A tyrosine just short of the target's C-terminus lay within reach of every complementarity-determining region (CDR) of the starting nanobody. The target was the pyrimidine/purine nucleoside phosphorylase of Aliivibrio fischeri, and the site around that tyrosine consisted mostly of β-strands, with aromatic rings set among small residues.

Target sequence: MLTVNSYFEDKVKSIGFEQNSNAISVGVMLPGNYTFGTAAAEKMSVITGALTIKRSTDADWVTFSSGEDFSVEGNSSFEVKVEIETAYLCEYL

Starting nanobody (VHH): QLQLVESGGGLVQAGGSMRLSCAASRNIGDYFVGWHRQAPGKQRELVAKILFGAANYADSVKGRFTISRDNTKNTVYLQMNSLKVEDTAVYYCAARRLYDITTYWGQGTQVTVSS

Predicted structure:
């Protein structure tokens, strides 16, 4: 079953699904600044574009581009700056 | 804004089965949904959770409990089999929308397992 999600006034959209008992989503973020809350820990992979993020434990902003990934702890949040349309994959752990 | 109503609790003998229901006031397809429980004198603990269709369980209930959802009824279930006295607790449904910081809680339903 596919779950269509939309956040931040349609600036972020994703499709959620399960694969071998793992929750996964694939989405696109339009340019903007966002704050994402996390319940589960997440692994984010950038497919095309770039995400500049700051997690609660980060000293400074870090940019991840196409082919790179990063992790975010559960029960936390992270800030995201998006300068160009960016596609990503999220695995919920 | 989101309302959750648990039902299905009650008294059951050890070894028995029970199904809890968590009915939501709106579509919760993009919510993390979890069942938590709190036994007397203990901290509330996560028992099972589901996102989309992916389920995860605490070790203490793995193999005995099953979380599932019916999207047509905006309802999440907890099927509890092979119940033990240690499963006695108030069971709470909780839901949190993906990327949100607000968790919505139900009022809880009592499950009592007698030996």
């Amino acid at each position: 079953m596919l779950t269509v999600n939309s956040y931040f006034e349609d600036k972020v959209k994703s499709i959620g699904f399960e694969q071998n008992s793992n929750a996964i989503s694939v989405g696109v973020m339009l340019p903007g600044n966002y704050t994402f809350g996390t319940a589960a820990a997440e692994k984010m992979s950038v497919i095309t574009g770039a995400l500049t993020i700051k997690r609660s434990t980060d000293a400074d902003w870090v940019t991840f581009s196409s082919g790179e990934d990063f992790s975010v702890e559960g029960n936390s949040s992270f800030e995201v700056k998006v300068e160009i349309e960016t596609a990503y994959l999220c695995e919920y752990l | 804004q989101l309302q959750l109503v648990e039902s299905g609790g009650g008294l059951v003998q050890a070894g028995g089965s029970m199904r809890l229901s968590c009915a939501a006031s709106r579509n919760i397809g993009d919510y993390f949904v979890g069942w938590h429980r709190q036994a007397p004198g203990k901290q509330r603990e996560l028992v099972a959770k589901i996102l989309f269709g992916a389920a995860n369980y605490a070790d203490s209930v793995k193999g005995r409990f099953t979380i599932s959802r019916d999207n047509t009824k905006n309802t999440v279930y907890l099927q509890m089999n092979s119940l033990k006295v240690e499963d006695t607790a108030v069971y709470y449904c909780a839901a949190r929308r993906l990327y949100d910081i607000t968790t919505y809680w139900g009022q809880g339903t009592q499950v009592t397992v007698s030996s």

Residues are numbered sequentially along each chain, without an antibody numbering scheme. All structures and binding outcomes described here were computed predictions, untested by experiment.

At the start, the binder's Phe32, Leu51, Phe52, Leu98 and Tyr99 surrounded that tyrosine, the target's Tyr92. CDR2 also covered target Gly16, Phe17 and Ser21 to Ala23, while CDR3 lay against target Tyr7 and the stretch from Phe36 to Ala39. Each variant was made from the best design so far, called the baseline, and compared with it.

## Position 101

The first variant changed isoleucine 101 to threonine. Relative to the baseline, predicted affinity was neither raised nor lowered. Both side chains merely grazed target Gly37, so this CDR3 position was probably too peripheral for its polarity to matter. The baseline stood.

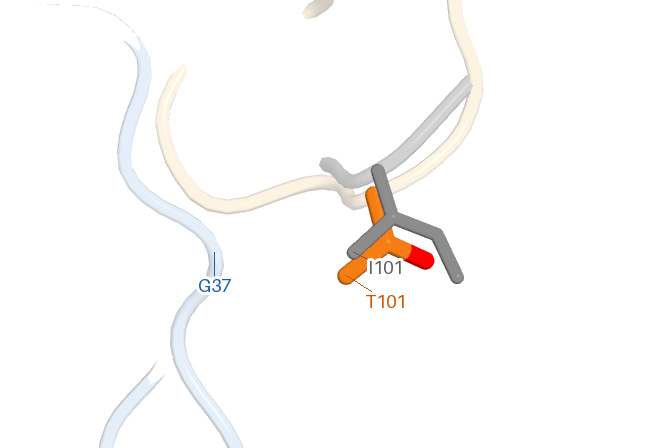
Isoleucine 101 to threonine beside target Gly37, with the old side chain gray, the new one orange and the target blue. Dashes in these pictures mark polar contacts in a single prediction; the text goes by what most predictions agree on, which may be fewer bonds.

## Position 97

Changing arginine 97 to phenylalanine seemed to do nothing to modelled binding. The ring kept this CDR3 residue against target Tyr7 but could not replace its hydrogen bond to the Ser6 backbone. Neighbouring contacts shifted: binder Leu98 gained a backbone bond with target Ala39, while binder Arg96 and Tyr99 lost bonds to target Thr38 and Tyr92. Gains and losses may have cancelled, and arginine stayed.

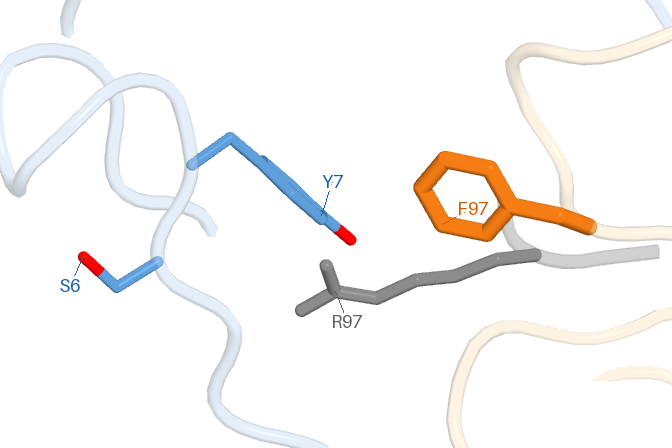
Arginine 97 to phenylalanine, with target Ser6 and Tyr7.

## Position 52

Under the substitution of phenylalanine 52 to methionine, predicted binding was worse. The CDR2 ring had rested against target Thr3, Gly16, Phe17, Ala23 and Tyr92. The variant could not be placed reliably on the target, but a flexible chain plausibly covered this broad patch less well than a flat ring. Phenylalanine was kept.

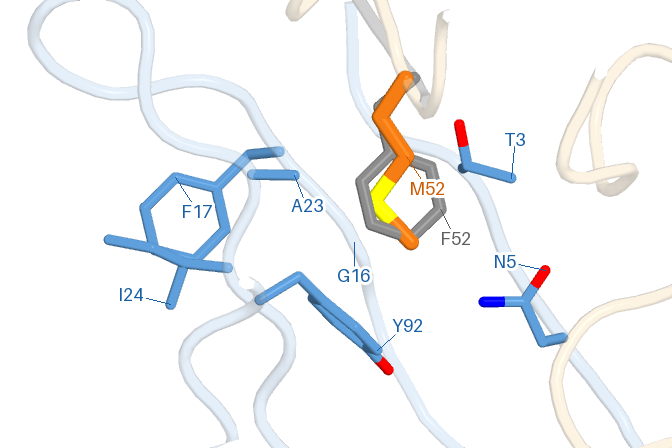
Phenylalanine 52 to methionine, with target Gly16, Phe17, Ala23 and Tyr92.

## Positions 51 and 52

When leucine 51 to phenylalanine and phenylalanine 52 to leucine were introduced together, predicted binding declined, and the pair was dropped. Leu51 had sat against target Ala23 and Tyr92, and the variant's own contacts were uncertain. Because the swap preserved overall composition, the result suggested that side-chain shape at each position mattered beyond hydrophobicity.

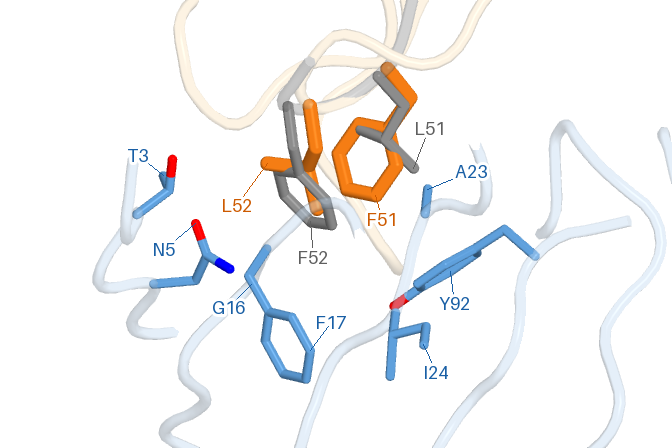
Leucine 51 to phenylalanine and phenylalanine 52 to leucine, with target Phe17, Ala23 and Tyr92.

## Positions 52 and 100

The next variant combined phenylalanine 52 to serine with aspartate 100 to leucine. Predicted affinity fell far below the baseline, and no dependable binding geometry emerged. Small, polar serine could hardly replace the ring's contacts, whereas Asp100 had only brushed target Gly37. Position 52 was thus the likelier cause, though the effects were not separated. Neither substitution was kept.

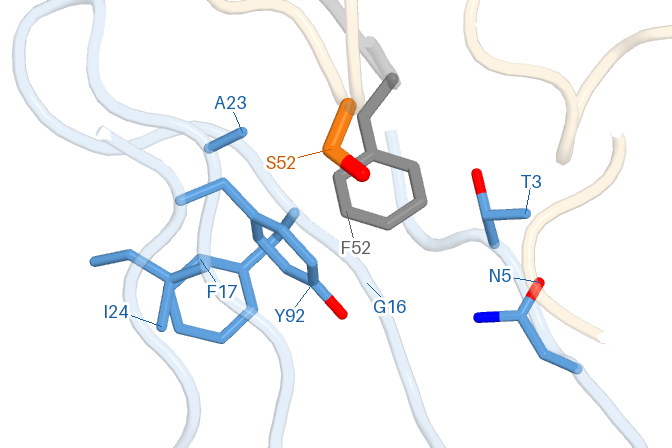
Phenylalanine 52 to serine, laid onto the earlier design's pose, with target Gly16, Phe17, Ala23 and Tyr92.

## Positions 51 and 99

Changing leucine 51 to phenylalanine and tyrosine 99 to valine seemed to hurt modelled binding severely. Tyr99 had nestled against target Tyr7 and Phe36, hydrogen-bonded to Tyr92 and paired its backbone with Gly37. Valine lacked both ring and hydroxyl, while phenylalanine may have crowded Leu51's place. With the variant's position unresolved, the loss could not be apportioned, and the baseline stood.

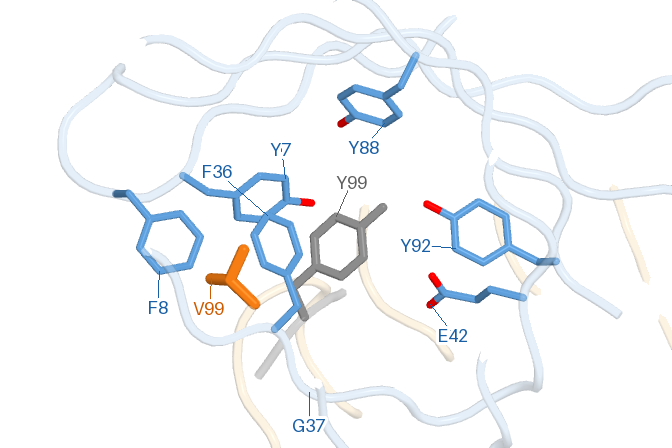
Tyrosine 99 to valine, with target Tyr7, Phe36, Gly37, Tyr88 and Tyr92.

## Positions 29 and 96

Under glycine 29 to aspartate and arginine 96 to methionine, predicted binding was essentially unaffected. Position 29 in CDR1 stayed at the fringe, near the target's N-terminus. Met96 gave up arginine's hydrogen bond to the target's Thr38 backbone but lay along Gly37, Thr38 and Ala39, and binder Lys49 gained a bond to the backbone of target Leu93. The exchange appeared even and was not adopted.

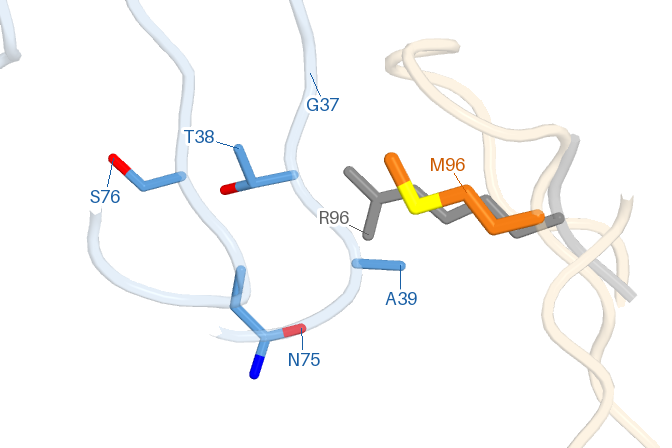
Arginine 96 to methionine, with target Gly37, Thr38 and Ala39.

## Position 51

When leucine 51 to serine was introduced, predicted binding declined, so leucine remained. The modelled complex was too uncertain to read, but serine presumably left target Ala23 and Tyr92 without the nonpolar cover that leucine had supplied.

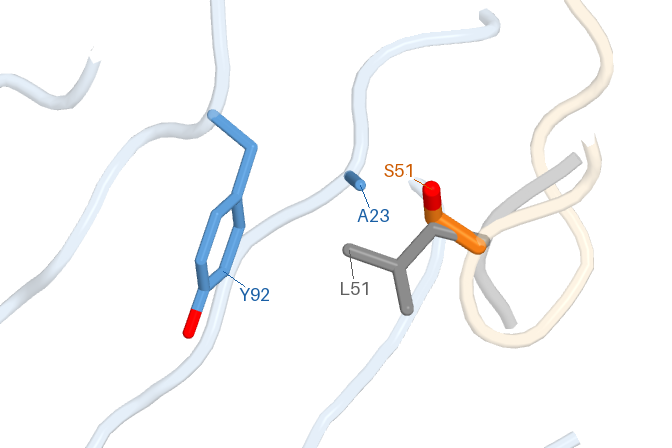
Leucine 51 to serine, with target Ala23 and Tyr92.

## Position 56

Another CDR2 variant changed asparagine 56 to arginine. Relative to the baseline, predicted affinity was raised. Asparagine had made no lasting contact, whereas the longer arginine hydrogen-bonded to target Asn22 and the backbone of Ser21. Its reach and hydrogen-bond donors apparently suited this polar rim. Binder Tyr99 also gained a bond to target Tyr88. This variant became the baseline.

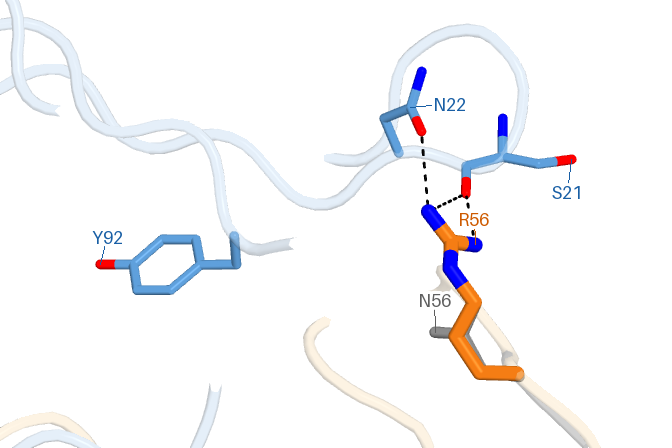
Asparagine 56 to arginine, with target Ser21, Asn22 and Tyr92.

## Positions 30 and 53

Changing aspartate 30 to serine and glycine 53 to lysine seemed to hurt predicted binding. Asp30 had hydrogen-bonded to target Tyr7, and serine turned to Asn5 instead. Lys53 settled against target Glu18, while binder Tyr99 lost its bond to target Tyr88. The new contacts apparently failed to repay the lost ones, although neither substitution could be blamed alone. Both were discarded.

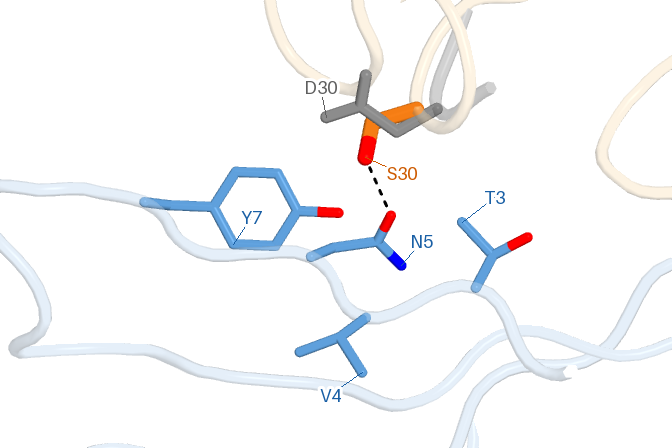
Aspartate 30 to serine, with target Asn5 and Tyr7.

## Position 101 with Arg56 present

Under isoleucine 101 to threonine, now on the Arg56 baseline, computed binding was again unaffected. Contact with target Gly37 remained marginal for either residue, and isoleucine stayed.

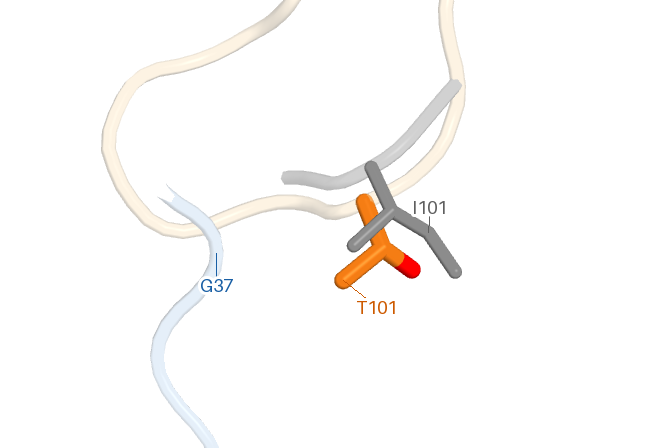
Isoleucine 101 to threonine, with target Gly37.

## Position 56 again

When arginine 56 to aspartate was introduced, predicted binding declined. The short acidic side chain held no stable contact, so the bonds to target Ser21 and Asn22 disappeared, as did that between binder Tyr99 and target Tyr88. This reversal of the earlier gains supported the value of a long donor here, and arginine was retained.

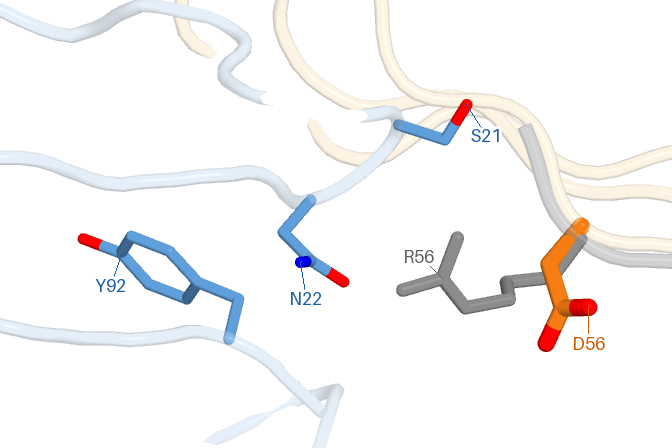
Arginine 56 to aspartate, with target Ser21, Asn22 and Tyr92.

## Positions 97 and 100

A further variant paired arginine 97 to glutamate with aspartate 100 to glutamine. Predicted affinity was neither raised nor lowered, and the baseline stood. Glu97 still leaned on target Tyr7, and Gln100 remained peripheral. The bonds from position 97 to target Ser6 and from binder Tyr99 to target Tyr92 were again lost without evident cost, suggesting that both were dispensable.

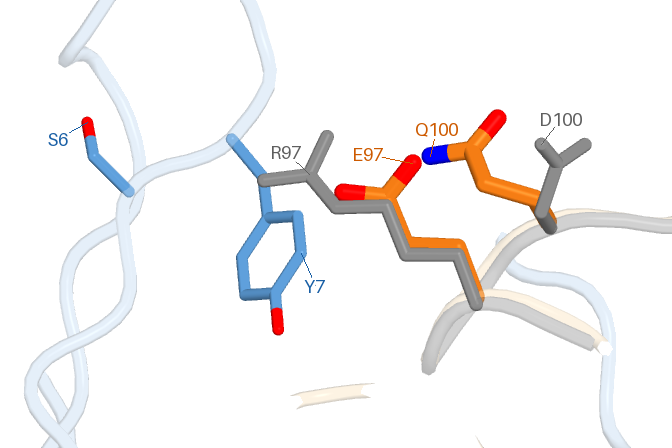
Arginine 97 to glutamate and aspartate 100 to glutamine, with target Ser6 and Tyr7.

## Position 98

Changing leucine 98 to glutamate seemed to hurt modelled binding. Glutamate kept leucine's contact with target Tyr7 and Tyr92 and even hydrogen-bonded to both. However, binder Asp30 lost its bond to target Tyr7, and binder Tyr99 its bonds to target Tyr88 and Tyr92. That disruption, with the cost of stripping water from a carboxylate, probably outweighed the additions. Leucine was kept.

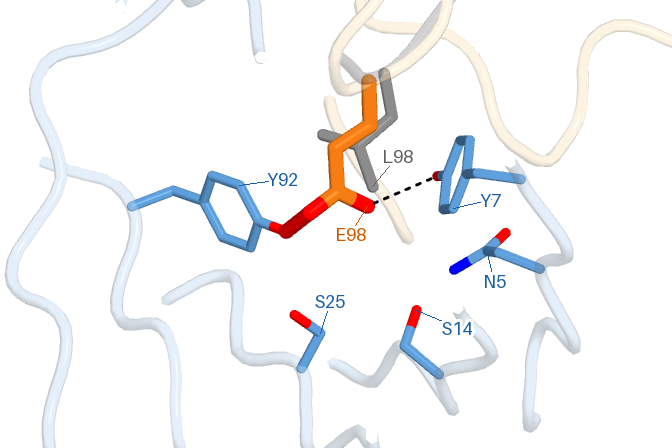
Leucine 98 to glutamate, with target Tyr7 and Tyr92.

## Position 52 with Arg56 present

Under phenylalanine 52 to isoleucine, predicted binding was far worse, and the variant was rejected. No trustworthy arrangement of the complex was found. Isoleucine, hydrophobic but branched close to the backbone, probably could not spread over target Gly16, Phe17 and Ala23. Every replacement tried here had removed the ring, and each of those variants fared worse.

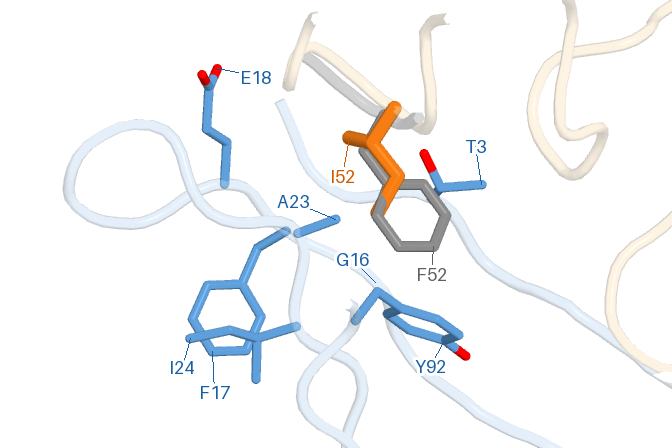
Phenylalanine 52 to isoleucine, with target Gly16, Phe17, Ala23 and Tyr92.

## Position 32

When phenylalanine 32 to tryptophan was introduced into CDR1, predicted binding improved. Both rings met target Ala39, Ala40 and Tyr92, and binder Tyr99 lost its bond to target Tyr92, so the contacts alone did not explain the gain. The larger indole may have covered the alanines more fully. Trp32 joined Arg56 in the baseline.

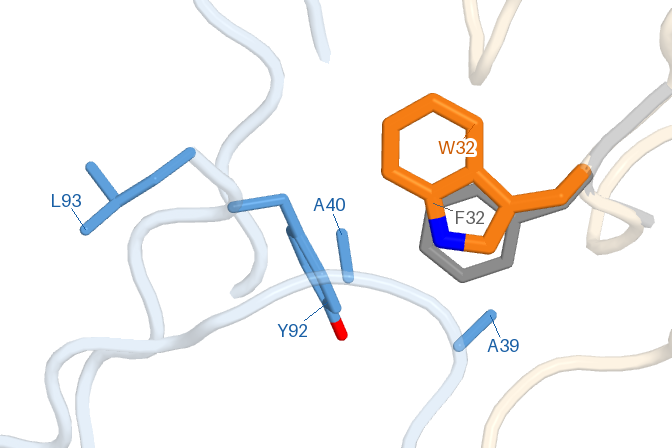
Phenylalanine 32 to tryptophan, with target Ala39, Ala40, Tyr92 and Leu93.

## Positions 54 and 99

Alanine 54 to asparagine was then combined with tyrosine 99 to leucine. Predicted affinity was greatly lowered, and neither was kept. Leu99 preserved the contacts with target Tyr7, Phe36 and Gly37 but had no hydroxyl for Tyr88. Asn54 formed bonds with target Glu18 and Ser21, while binder Arg56 left target Ser21 and Asn22 for the backbone of Tyr92 and Leu93. Either disturbance, or both, could have been responsible.

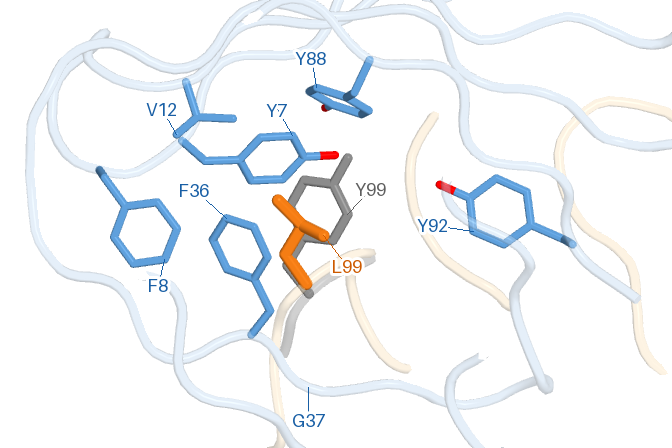
Tyrosine 99 to leucine, with target Tyr7, Phe36, Gly37 and Tyr88.

## Position 99

Changing tyrosine 99 to asparagine alone seemed to hurt predicted binding. The backbone bond with target Gly37 and contact with Phe36 survived, but contact with Tyr7 and the bond to Tyr88 did not. Binder Asp30 also let go of target Tyr7. Tyrosine, which was retained, appeared to supply both an aromatic surface and a hydroxyl at the necessary distance.

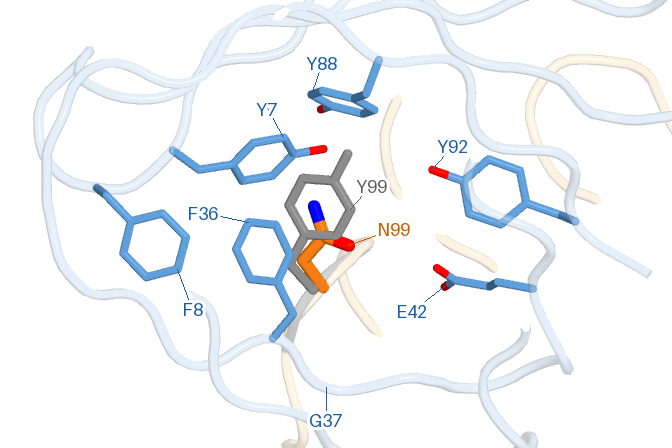
Tyrosine 99 to asparagine, with target Tyr7, Phe36, Gly37 and Tyr88.

## Positions 96 and 100

Under arginine 96 to isoleucine and aspartate 100 to serine, predicted binding was better, and both entered the baseline. Ile96 stayed against target Ala39 without arginine's bond to Thr38, Ser100 only skimmed target Gly37 and Thr38, and binder Trp32 lost contact with target Tyr92. These contacts did not account for the improvement. Removing charges beside an uncharged surface may have helped, but neither substitution was tested alone.

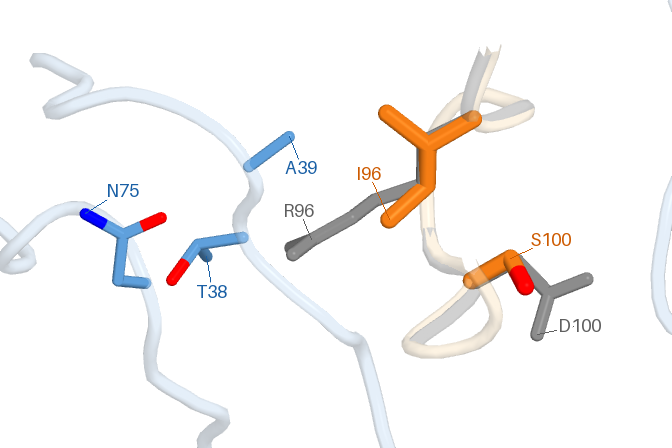
Arginine 96 to isoleucine and aspartate 100 to serine, with target Thr38, Ala39 and Asn75.

## What the predictions favored

That last variant was the best overall. It carried Trp32, Arg56, Ile96 and Ser100, had a confidently modelled interface and was predicted to bind far better than the start.

Final nanobody: QLQLVESGGGLVQAGGSMRLSCAASRNIGDYWVGWHRQAPGKQRELVAKILFGAARYADSVKGRFTISRDNTKNTVYLQMNSLKVEDTAVYYCAAIRLYSITTYWGQGTQVTVSS

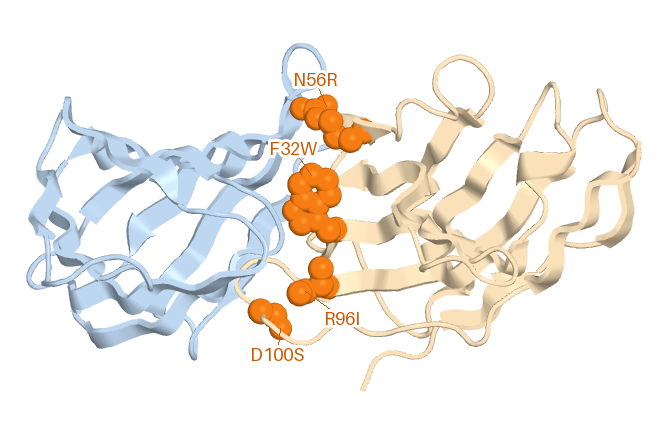
The whole final complex, with the target pale blue, the binder pale orange and side chains that differ from the start as orange spheres.

The predictions favored a closely fitted core of aromatic and aliphatic binder residues: phenylalanine at 52 over target Gly16, Phe17 and Ala23, leucines at 51 and 98 against target Tyr92, and tryptophan at 32 over target Ala39 and Ala40. Tyrosine was preferred at 99, where it met target Tyr7 and Phe36 and bonded to Gly37 and Tyr88. Every variant that lost the Tyr88 bond fared worse, although other contacts always changed with it.

At the rim, the models favored arginine at 56 to reach target Ser21 and Asn22 and, less certainly, aspartate at 30 for target Tyr7. Isoleucine at 96 and serine at 100 were favored as a pair, while binder positions 29, 97 and 101 tolerated the substitutions tried. The changes to avoid were removing the ring at 52 or 99, shrinking 51 to a small polar residue, and placing an acid at 56 or 98, even where it offered new hydrogen bonds.